Interviewer: How does a small protein grip a surface where greasy side chains lie among charged ones? That is the problem posed by this site on a RimI-like ribosomal protein S18 acetylase from Paenibacillaceae.

The target sequence is: MSRAVEAPPLQLAPMTERDGQAICTWRYPEPYHLFKWPDWDDMVREEKEFADPELRRLQYLAVRNAADDSLVGYVQLFPMERTIRLGMGLRPDCCDRGWGAHLTRLVVQEASRRQPEAEIDLEVEQWNRRAIRAYEKAGFVVTDQYERRASHGIVRVNCMVWQGMA

The starting minibinder, 77 residues long, is: KLNVEFDLDGVEGPEEAVEYAIARFEEFVEERGYDASNSSKLWKAAQRYLEALRGELSEEDLDYVAELFYKIVWRLR

Predicted structure:
Amino acid sequence: MSRAVEAPPLQLAPMTERDGQAICTWRYPEPYHLFKWPDWDDMVREEKEFADPELRRLQYLAVRNAADDSLVGYVQLFPMERTIRLGMGLRPDCCDRGWGAHLTRLVVQEASRRQPEAEIDLEVEQWNRRAIRAYEKAGFVVTDQYERRASHGIVRVNCMVWQGMA
Amino acid sequence: KLNVEFDLDGVEGPEEAVEYAIARFEEFVEERGYDASNSSKLWKAAQRYLEALRGELSEEDLDYVAELFYKIVWRLR
Repeated sequence: MSRAVEAPPLQLAPMTERDGQAICTWRYPEPYHLFKWPDWDDMVREEKEFADPELRRLQYLAVRNAADDSLVGYVQLFPMERTIRLGMGLRPDCCDRGWGAHLTRLVVQEASRRQPEAEIDLEVEQWNRRAIRAYEKAGFVVTDQYERRASHGIVRVNCMVWQGMA
Repeated sequence: KLNVEFDLDGVEGPEEAVEYAIARFEEFVEERGYDASNSSKLWKAAQRYLEALRGELSEEDLDYVAELFYKIVWRLR
């Protein structure tokens, strides 16, 4: 009997301060080299995002490989009253393993658990075809397109909404 | 009673509604002395403003205002 390649054993877990420190060191190869967080010390000084304990507890989760408990990514669930907006990232060396759709499904399950009637959406830069494909496989569809200002200039983004599984 | 008034009757169109909501929120932040120096702190201030508006707006109007404020906060990340 041939052994099937098993899906990665990804698990969502509370994000720790140590996880936040590690995430701030991640650097991505081109074309993703602009996806980075400020240095941890700057994040703490400004009480920014997951460096703030309250926001970390309320909005962020770590992604772990359940087999060895290693940190492989992060998730943000940003509540917008009747919508939960998702943000997520994988550790640089984990990005090309086909894990994106699986991670996205886990995050959607968690968002639905938190707020069963909420719309679930995300923004993704239009050039990032790898991420868009992962989101489409997880049941997201493009519903809007626009430009916005980002740290590296004006970018074109898709807004994608989760349509559920048939 | 909330001192910061929020009244959409004179506002025409979605762009003007966004500008009005921002102005009212900024007044609330300034009046209460909340720290709004980054998007994370702004999110916390928005939570307080929406709590202060509860009971002064219909549930539908409050949901609309909340979505506007959270979209603004997200864009400032």

Designer: Every structure and binding outcome here is a computed prediction, with nothing measured. The binder's second helix faces the target's Leu55 and Phe78 and nearby acidic residues, while its third helix lies along the target's Phe78 to Arg85. Each mutant is compared with the parent, the best design so far.

Interviewer: Summarise the binding consequence of Glu67Arg with Trp74Ser.

Designer: Reduced binding is predicted. In the parent, Glu67 hydrogen-bonds to the target's Thr83 and Arg82 backbone, while Trp74 rests on the target's Phe78 and Arg85 and hydrogen-bonds to Glu123. The mutant has no reliable placement, but reversing a charge and removing a large ring could each hurt.

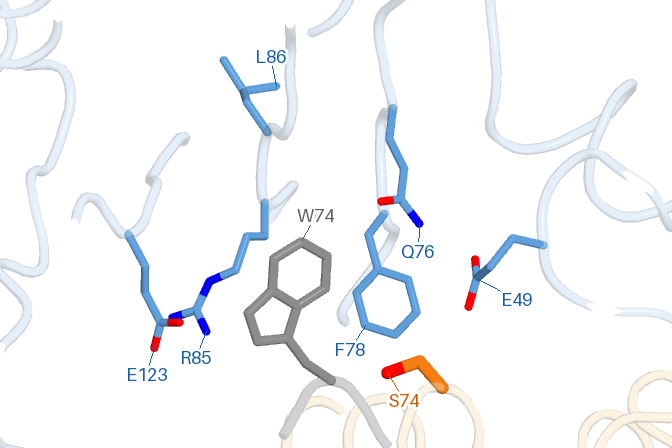
Trp74Ser laid onto the parent's pose near the target's Phe78, Arg85 and Glu123, with the old side chain gray, the new one orange and target residues blue. In every panel, a dashed line is a polar contact in that particular model; the text follows the consensus of the predictions, so the two can differ.

Interviewer: What happens to affinity with Lys44Ala and Tyr70Glu?

Designer: Predicted affinity falls sharply. Lys44 forms salt bridges with the target's Asp52 and Glu54, and Tyr70 lies against its Met80 and Glu81. The mutant's position is uncertain. Alanine cannot supply those bridges, though, and glutamate would put like charge beside Glu81.

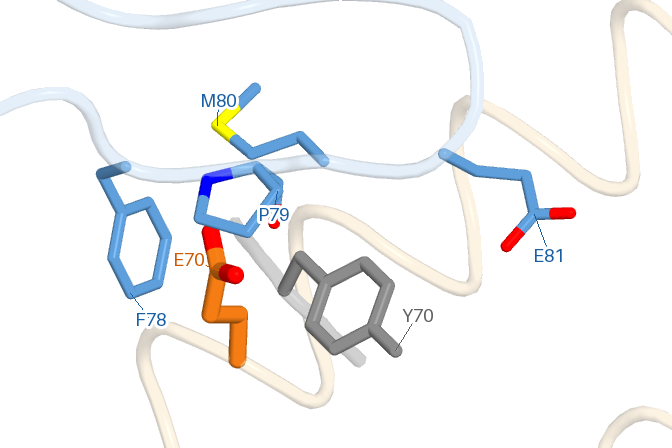
Tyr70Glu laid onto the parent's pose, with the target's Phe78, Met80 and Glu81.

Interviewer: Does Tyr70Glu with Trp74Glu tend to improve or spoil binding?

Designer: It tends to spoil it badly in the prediction, and no dependable pose emerges. The rings covering the target's Met80 and Phe78 both become carboxylates, which are costly to bury and would probably be repelled by its Glu81 and Glu123.

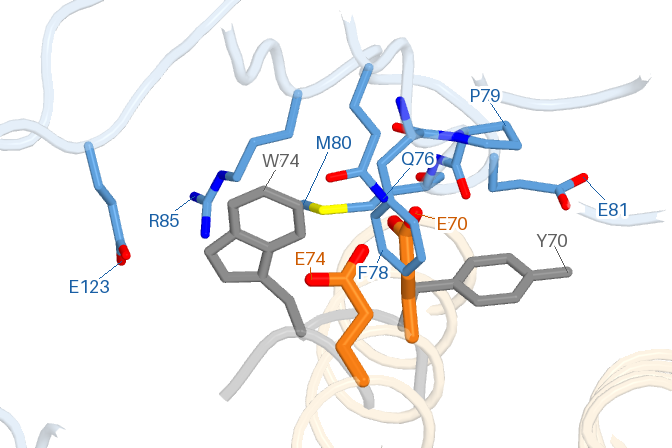
Tyr70Glu and Trp74Glu laid onto the parent's pose, with the target's Phe78, Met80, Glu81 and Glu123.

Interviewer: Sum up the effect of Lys44His with Glu67Asp.

Designer: Weaker predicted binding, without a trustworthy complex to inspect. Histidine is mostly uncharged, so it is probably a poor partner for the target's Asp52 and Glu54. Aspartate keeps the charge of Glu67 but may fall short of the target's Arg82 and Thr83.

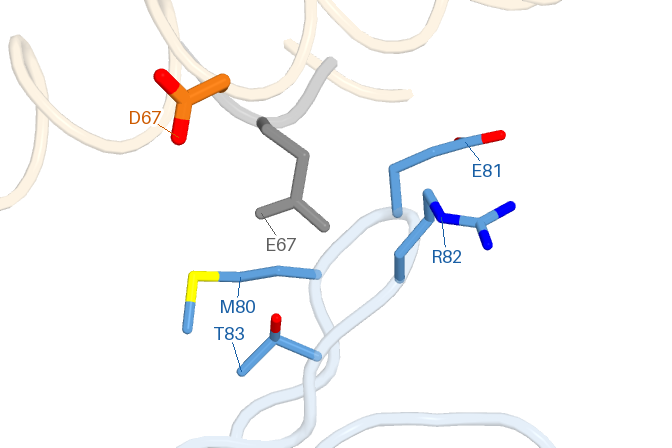
Glu67Asp beside the target's Met80, Arg82 and Thr83.

Interviewer: Where does affinity go with Arg75Tyr and Arg77Val?

Designer: It falls in the model. Arg75, on the third helix, has no stable contact in this parent, while Arg77, at the binder's tail, pairs with the target's Glu49. Valine cannot form that salt bridge, but the mutant docks too uncertainly to settle the cause.

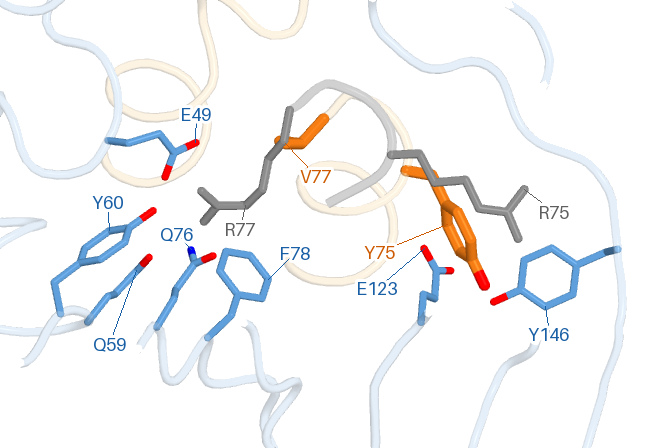
Arg77Val and Arg75Tyr, with the target's Glu49, Gln76 and Tyr146.

Interviewer: Do Lys71Tyr and Arg77Ser help or harm?

Designer: They are predicted to harm binding, and the placement is again unreliable. Serine gives up the charge facing the target's Glu49, and a rigid ring replaces the flexible lysine lying on its Met80. Either could matter, so the starting design remains the parent.

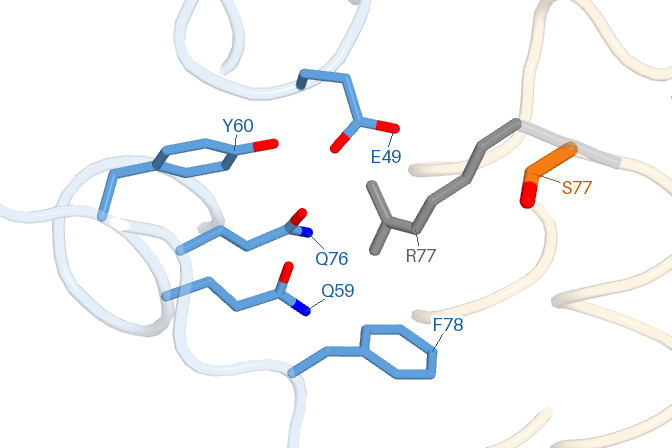
Arg77Ser near the target's Glu49, Tyr60 and Gln76.

Interviewer: What is the binding consequence of Trp43Tyr with Glu56Lys?

Designer: Enhanced binding is predicted, and this becomes the parent. On the second helix, Trp43 contacts the target's Leu58, Phe78 and Pro79, whereas Tyr43 settles against Leu55 and Phe78. The smaller ring may fit better. Loop residue 56 makes no lasting contact either way, although lysine could suit an acidic target from a distance, so the credit cannot be divided.

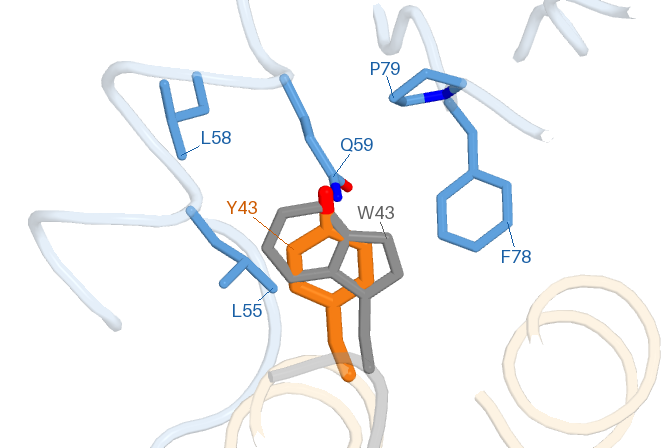
Trp43Tyr among the target's Leu55, Leu58, Phe78 and Pro79.

Interviewer: How does affinity respond to Tyr43Lys with Trp74Met?

Designer: It is expected to drop steeply. Both original rings touch the target's Phe78. No convincing pose remains, but I infer that lysine's charge is unwelcome on this greasy patch and that methionine cannot match tryptophan's broad face.

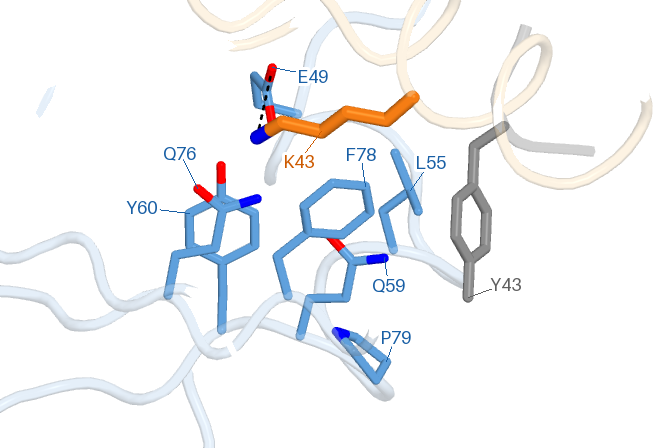
Tyr43Lys near the target's Leu55 and Phe78.

Interviewer: Would Glu67Phe with Arg77Tyr improve or spoil things?

Designer: The prediction has them spoiling binding severely, with no secure docking. Phenylalanine cannot reproduce the hydrogen bonds from Glu67 to the target's Arg82 and Thr83. Tyrosine lacks the charge of Arg77, which in this parent bridges to the target's Glu49 and hydrogen-bonds to Gln76.

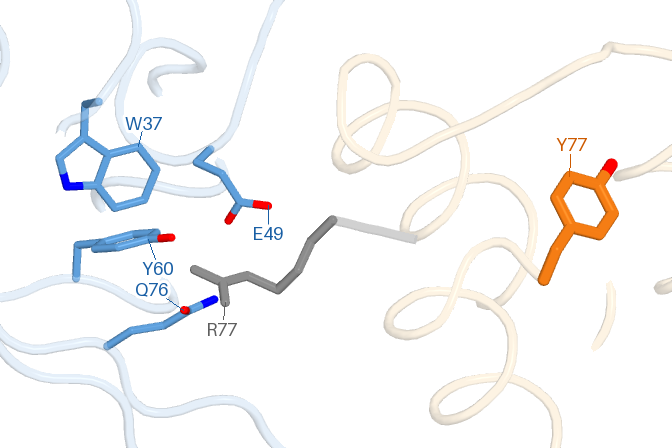
Arg77Tyr laid onto the parent's pose, with the target's Glu49, Tyr60 and Gln76.

Interviewer: Summarise what Ser40Thr with Lys44Arg does.

Designer: Essentially unaltered predicted binding, so the parent stays. Thr40 still sits against the target's Asp52 and Leu55 but loses serine's hydrogen bond to the Glu47 backbone. Arg44 keeps the salt bridge to the target's Glu54 and drops the one to Asp52. These conservative mutations seem tolerated together.

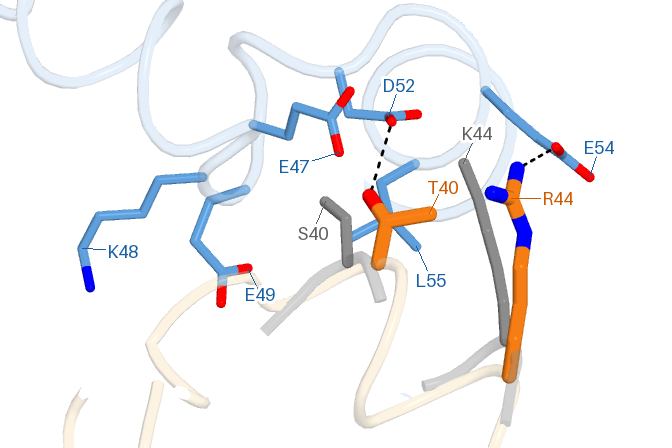
Ser40Thr and Lys44Arg, with the target's Glu47, Asp52, Glu54 and Leu55.

Interviewer: What happens to affinity when Ala45Phe and Tyr49Phe are introduced?

Designer: Predicted affinity rises greatly, giving a new parent. Both positions are on the second helix, and neither holds a target contact before or after. Elsewhere, the binder's Asp35 and Asn38 engage the target's Lys48, and its Ser39 gains a backbone hydrogen bond to the target's Glu49, while its Ser40, Val73 and Arg77 lose contacts. Perhaps the phenylalanines repack the binder and adjust how it sits, but that is inference.

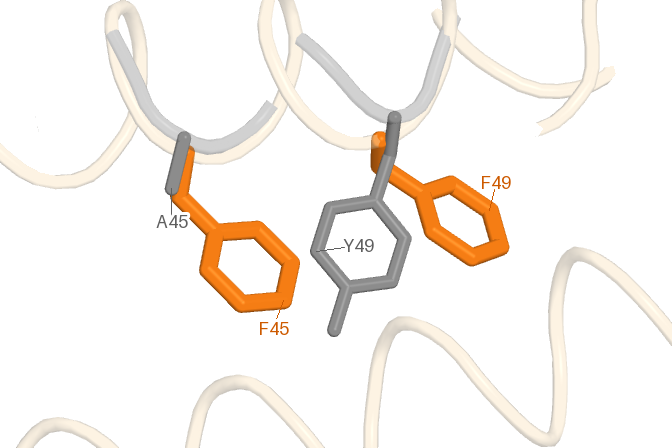
Ala45Phe and Tyr49Phe, with no target residue close enough to be drawn.

Interviewer: Does Lys44Arg with Leu50Trp tend to help or hurt?

Designer: It tends to hurt predicted binding. Arg44 retains the salt bridges to the target's Asp52 and Glu54, while Trp50 loses leucine's faint touch on the target's Glu81. That explains little. Since Lys44Arg is tolerated in the earlier pairing, I suspect the bulky tryptophan, though the parents differ.

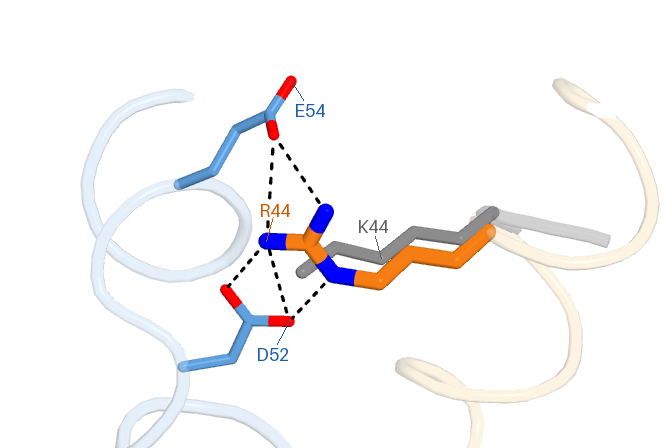
Lys44Arg facing the target's Asp52 and Glu54.

Interviewer: Give me the consequence of Glu16Asp with Gln47Arg.

Designer: Predicted binding is about the same, and neither is kept. Position 16, on the first helix, has no regular target contact in either form. Gln47 only grazes the target's Glu81, and Arg47 finds no lasting partner despite the acids nearby.

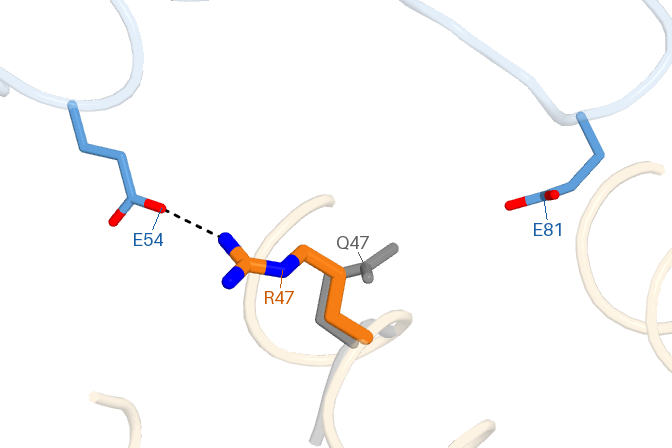
Gln47Arg with the target's Glu54 and Glu81.

Interviewer: What becomes of affinity with Gln47Arg and Asp63Glu?

Designer: Computed affinity falls a long way. Arg47 just brushes the target's Leu58. On the third helix, Glu63 gains a salt bridge to the target's Arg82 but presses against Glu81, a like charge already close to Asp63. The binder's Asp35, Asn38 and Ser39 also lose their recently gained contacts, so a shift in seating may outweigh the new bridge.

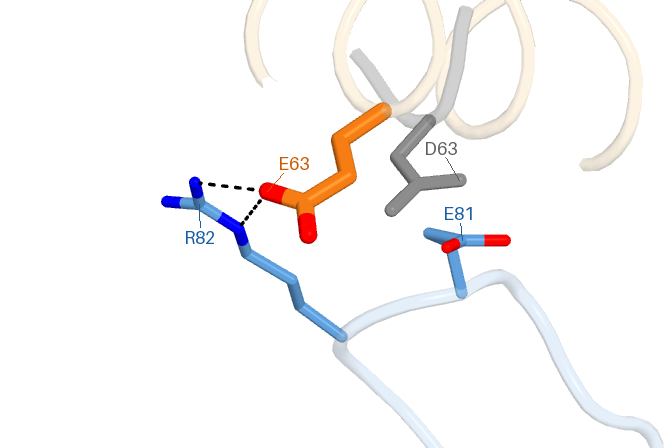
Asp63Glu beside the target's Glu81 and Arg82.

Interviewer: Does Leu42Ile with Asp63Glu improve or spoil binding?

Designer: It tends to improve it in the model, and both are carried forward. On the second helix, Ile42 touches the target's Phe78 more lightly than leucine does. Glu63 stays near the target's Glu81, with no bridge to Arg82. The binder's Lys44 and Glu67 gain packing against the target's Glu54 and Glu81, respectively. The mutated residues' own contacts don't explain the gain, and the effect of Asp63Glu appears to depend on its partner.

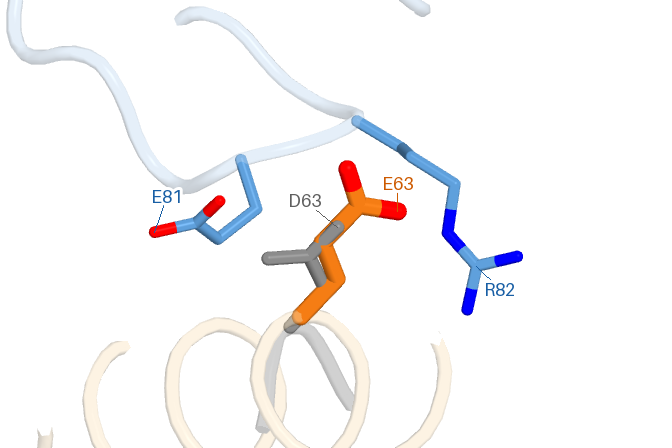
Asp63Glu with the target's Glu81 and Arg82.

Interviewer: Summarise the effect of Glu67Met with Tyr70Phe.

Designer: Reduced binding is expected. Glu67 now forms a salt bridge with the target's Arg82, hydrogen-bonds to Thr83 and lies along Met80 and Glu81. Methionine keeps only the Glu81 contact. Phe70 covers the target's Phe78 and Met80 as tyrosine does, so position 67 is the likelier cause.

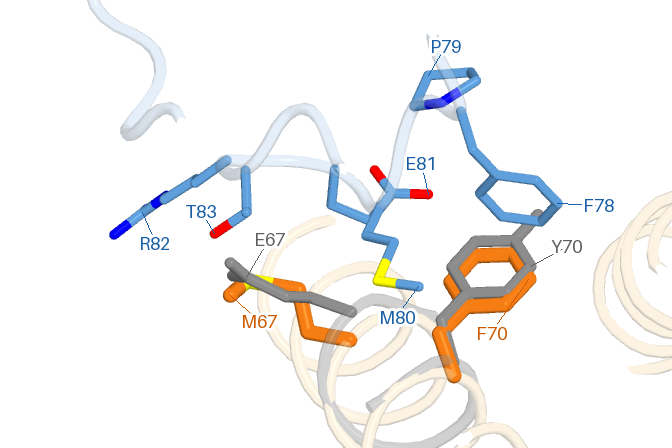
Glu67Met and Tyr70Phe along the target's Phe78, Met80, Glu81, Arg82 and Thr83.

Interviewer: What happens to affinity with Tyr70Val and Lys71Asn?

Designer: Predicted affinity falls heavily. Val70 still reaches the target's Phe78 and Met80, and adds Arg85, but offers less surface than a ring. Asn71 hydrogen-bonds to the target's Arg85, giving up lysine's hold on Met80 and Thr83. The shorter side chains probably cover this strand less well.

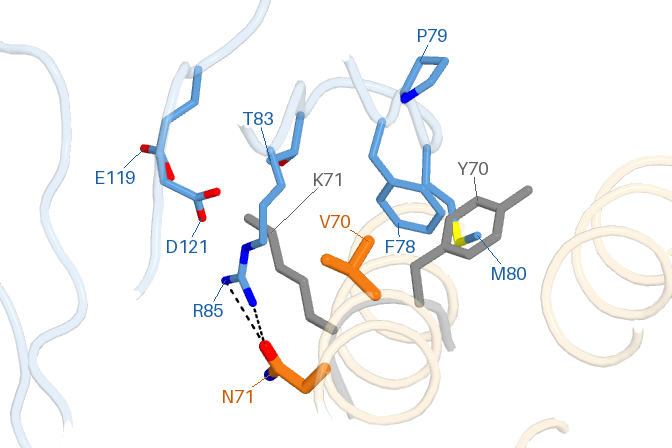
Tyr70Val and Lys71Asn, with the target's Phe78, Met80, Thr83 and Arg85.

Interviewer: Which design comes out best overall?

Designer: The one carrying Leu42Ile, Trp43Tyr, Ala45Phe, Tyr49Phe, Glu56Lys and Asp63Glu. Its predicted binding is far better than the starting design's, and its interface is modelled with confidence.

Its sequence is: KLNVEFDLDGVEGPEEAVEYAIARFEEFVEERGYDASNSSKIYKFAQRFLEALRGKLSEEDLEYVAELFYKIVWRLR

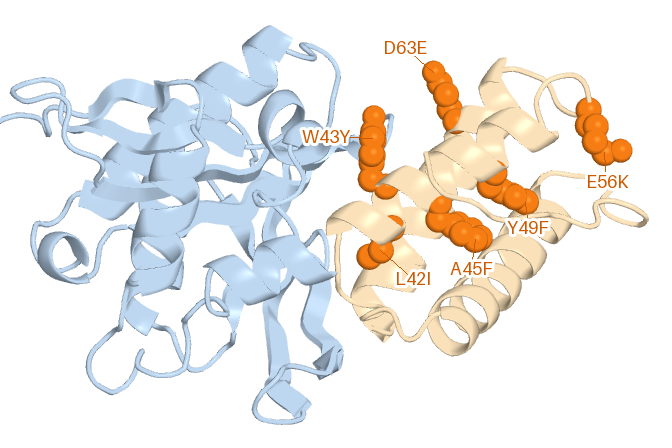
The whole final complex, with the target pale blue, the binder pale orange and the side chains that differ from the start as orange spheres.

Interviewer: So what does this target want from a binder?

Designer: The predictions favor aromatic rings over its greasy centre: binder Tyr43 against the target's Leu55, Leu58 and Phe78, and binder Tyr70 and Trp74 over Phe78 and Met80.

Around that centre they favor matched charges. The binder's Lys41 meets the target's Glu47, Lys44 meets Asp52 and Glu54, Asp35 meets Lys48, and Glu67 reaches Arg82 and Thr83. Small polar residues at binder positions 38 to 40 supply hydrogen bonds, and the long Lys71 lies across the target's Met80 and Thr83. The binder's Arg75 and Arg77 also seem worth keeping, ending up with the target's Asp144 and Arg149 backbone, respectively. Away from the interface, the phenylalanines at binder positions 45 and 49 accompany the largest predicted gain.

The predictions argue against putting charged or small side chains in place of the central rings, removing the positive charge at 44, or replacing Glu67. Because the mutations come in pairs, each position's individual share remains an inference.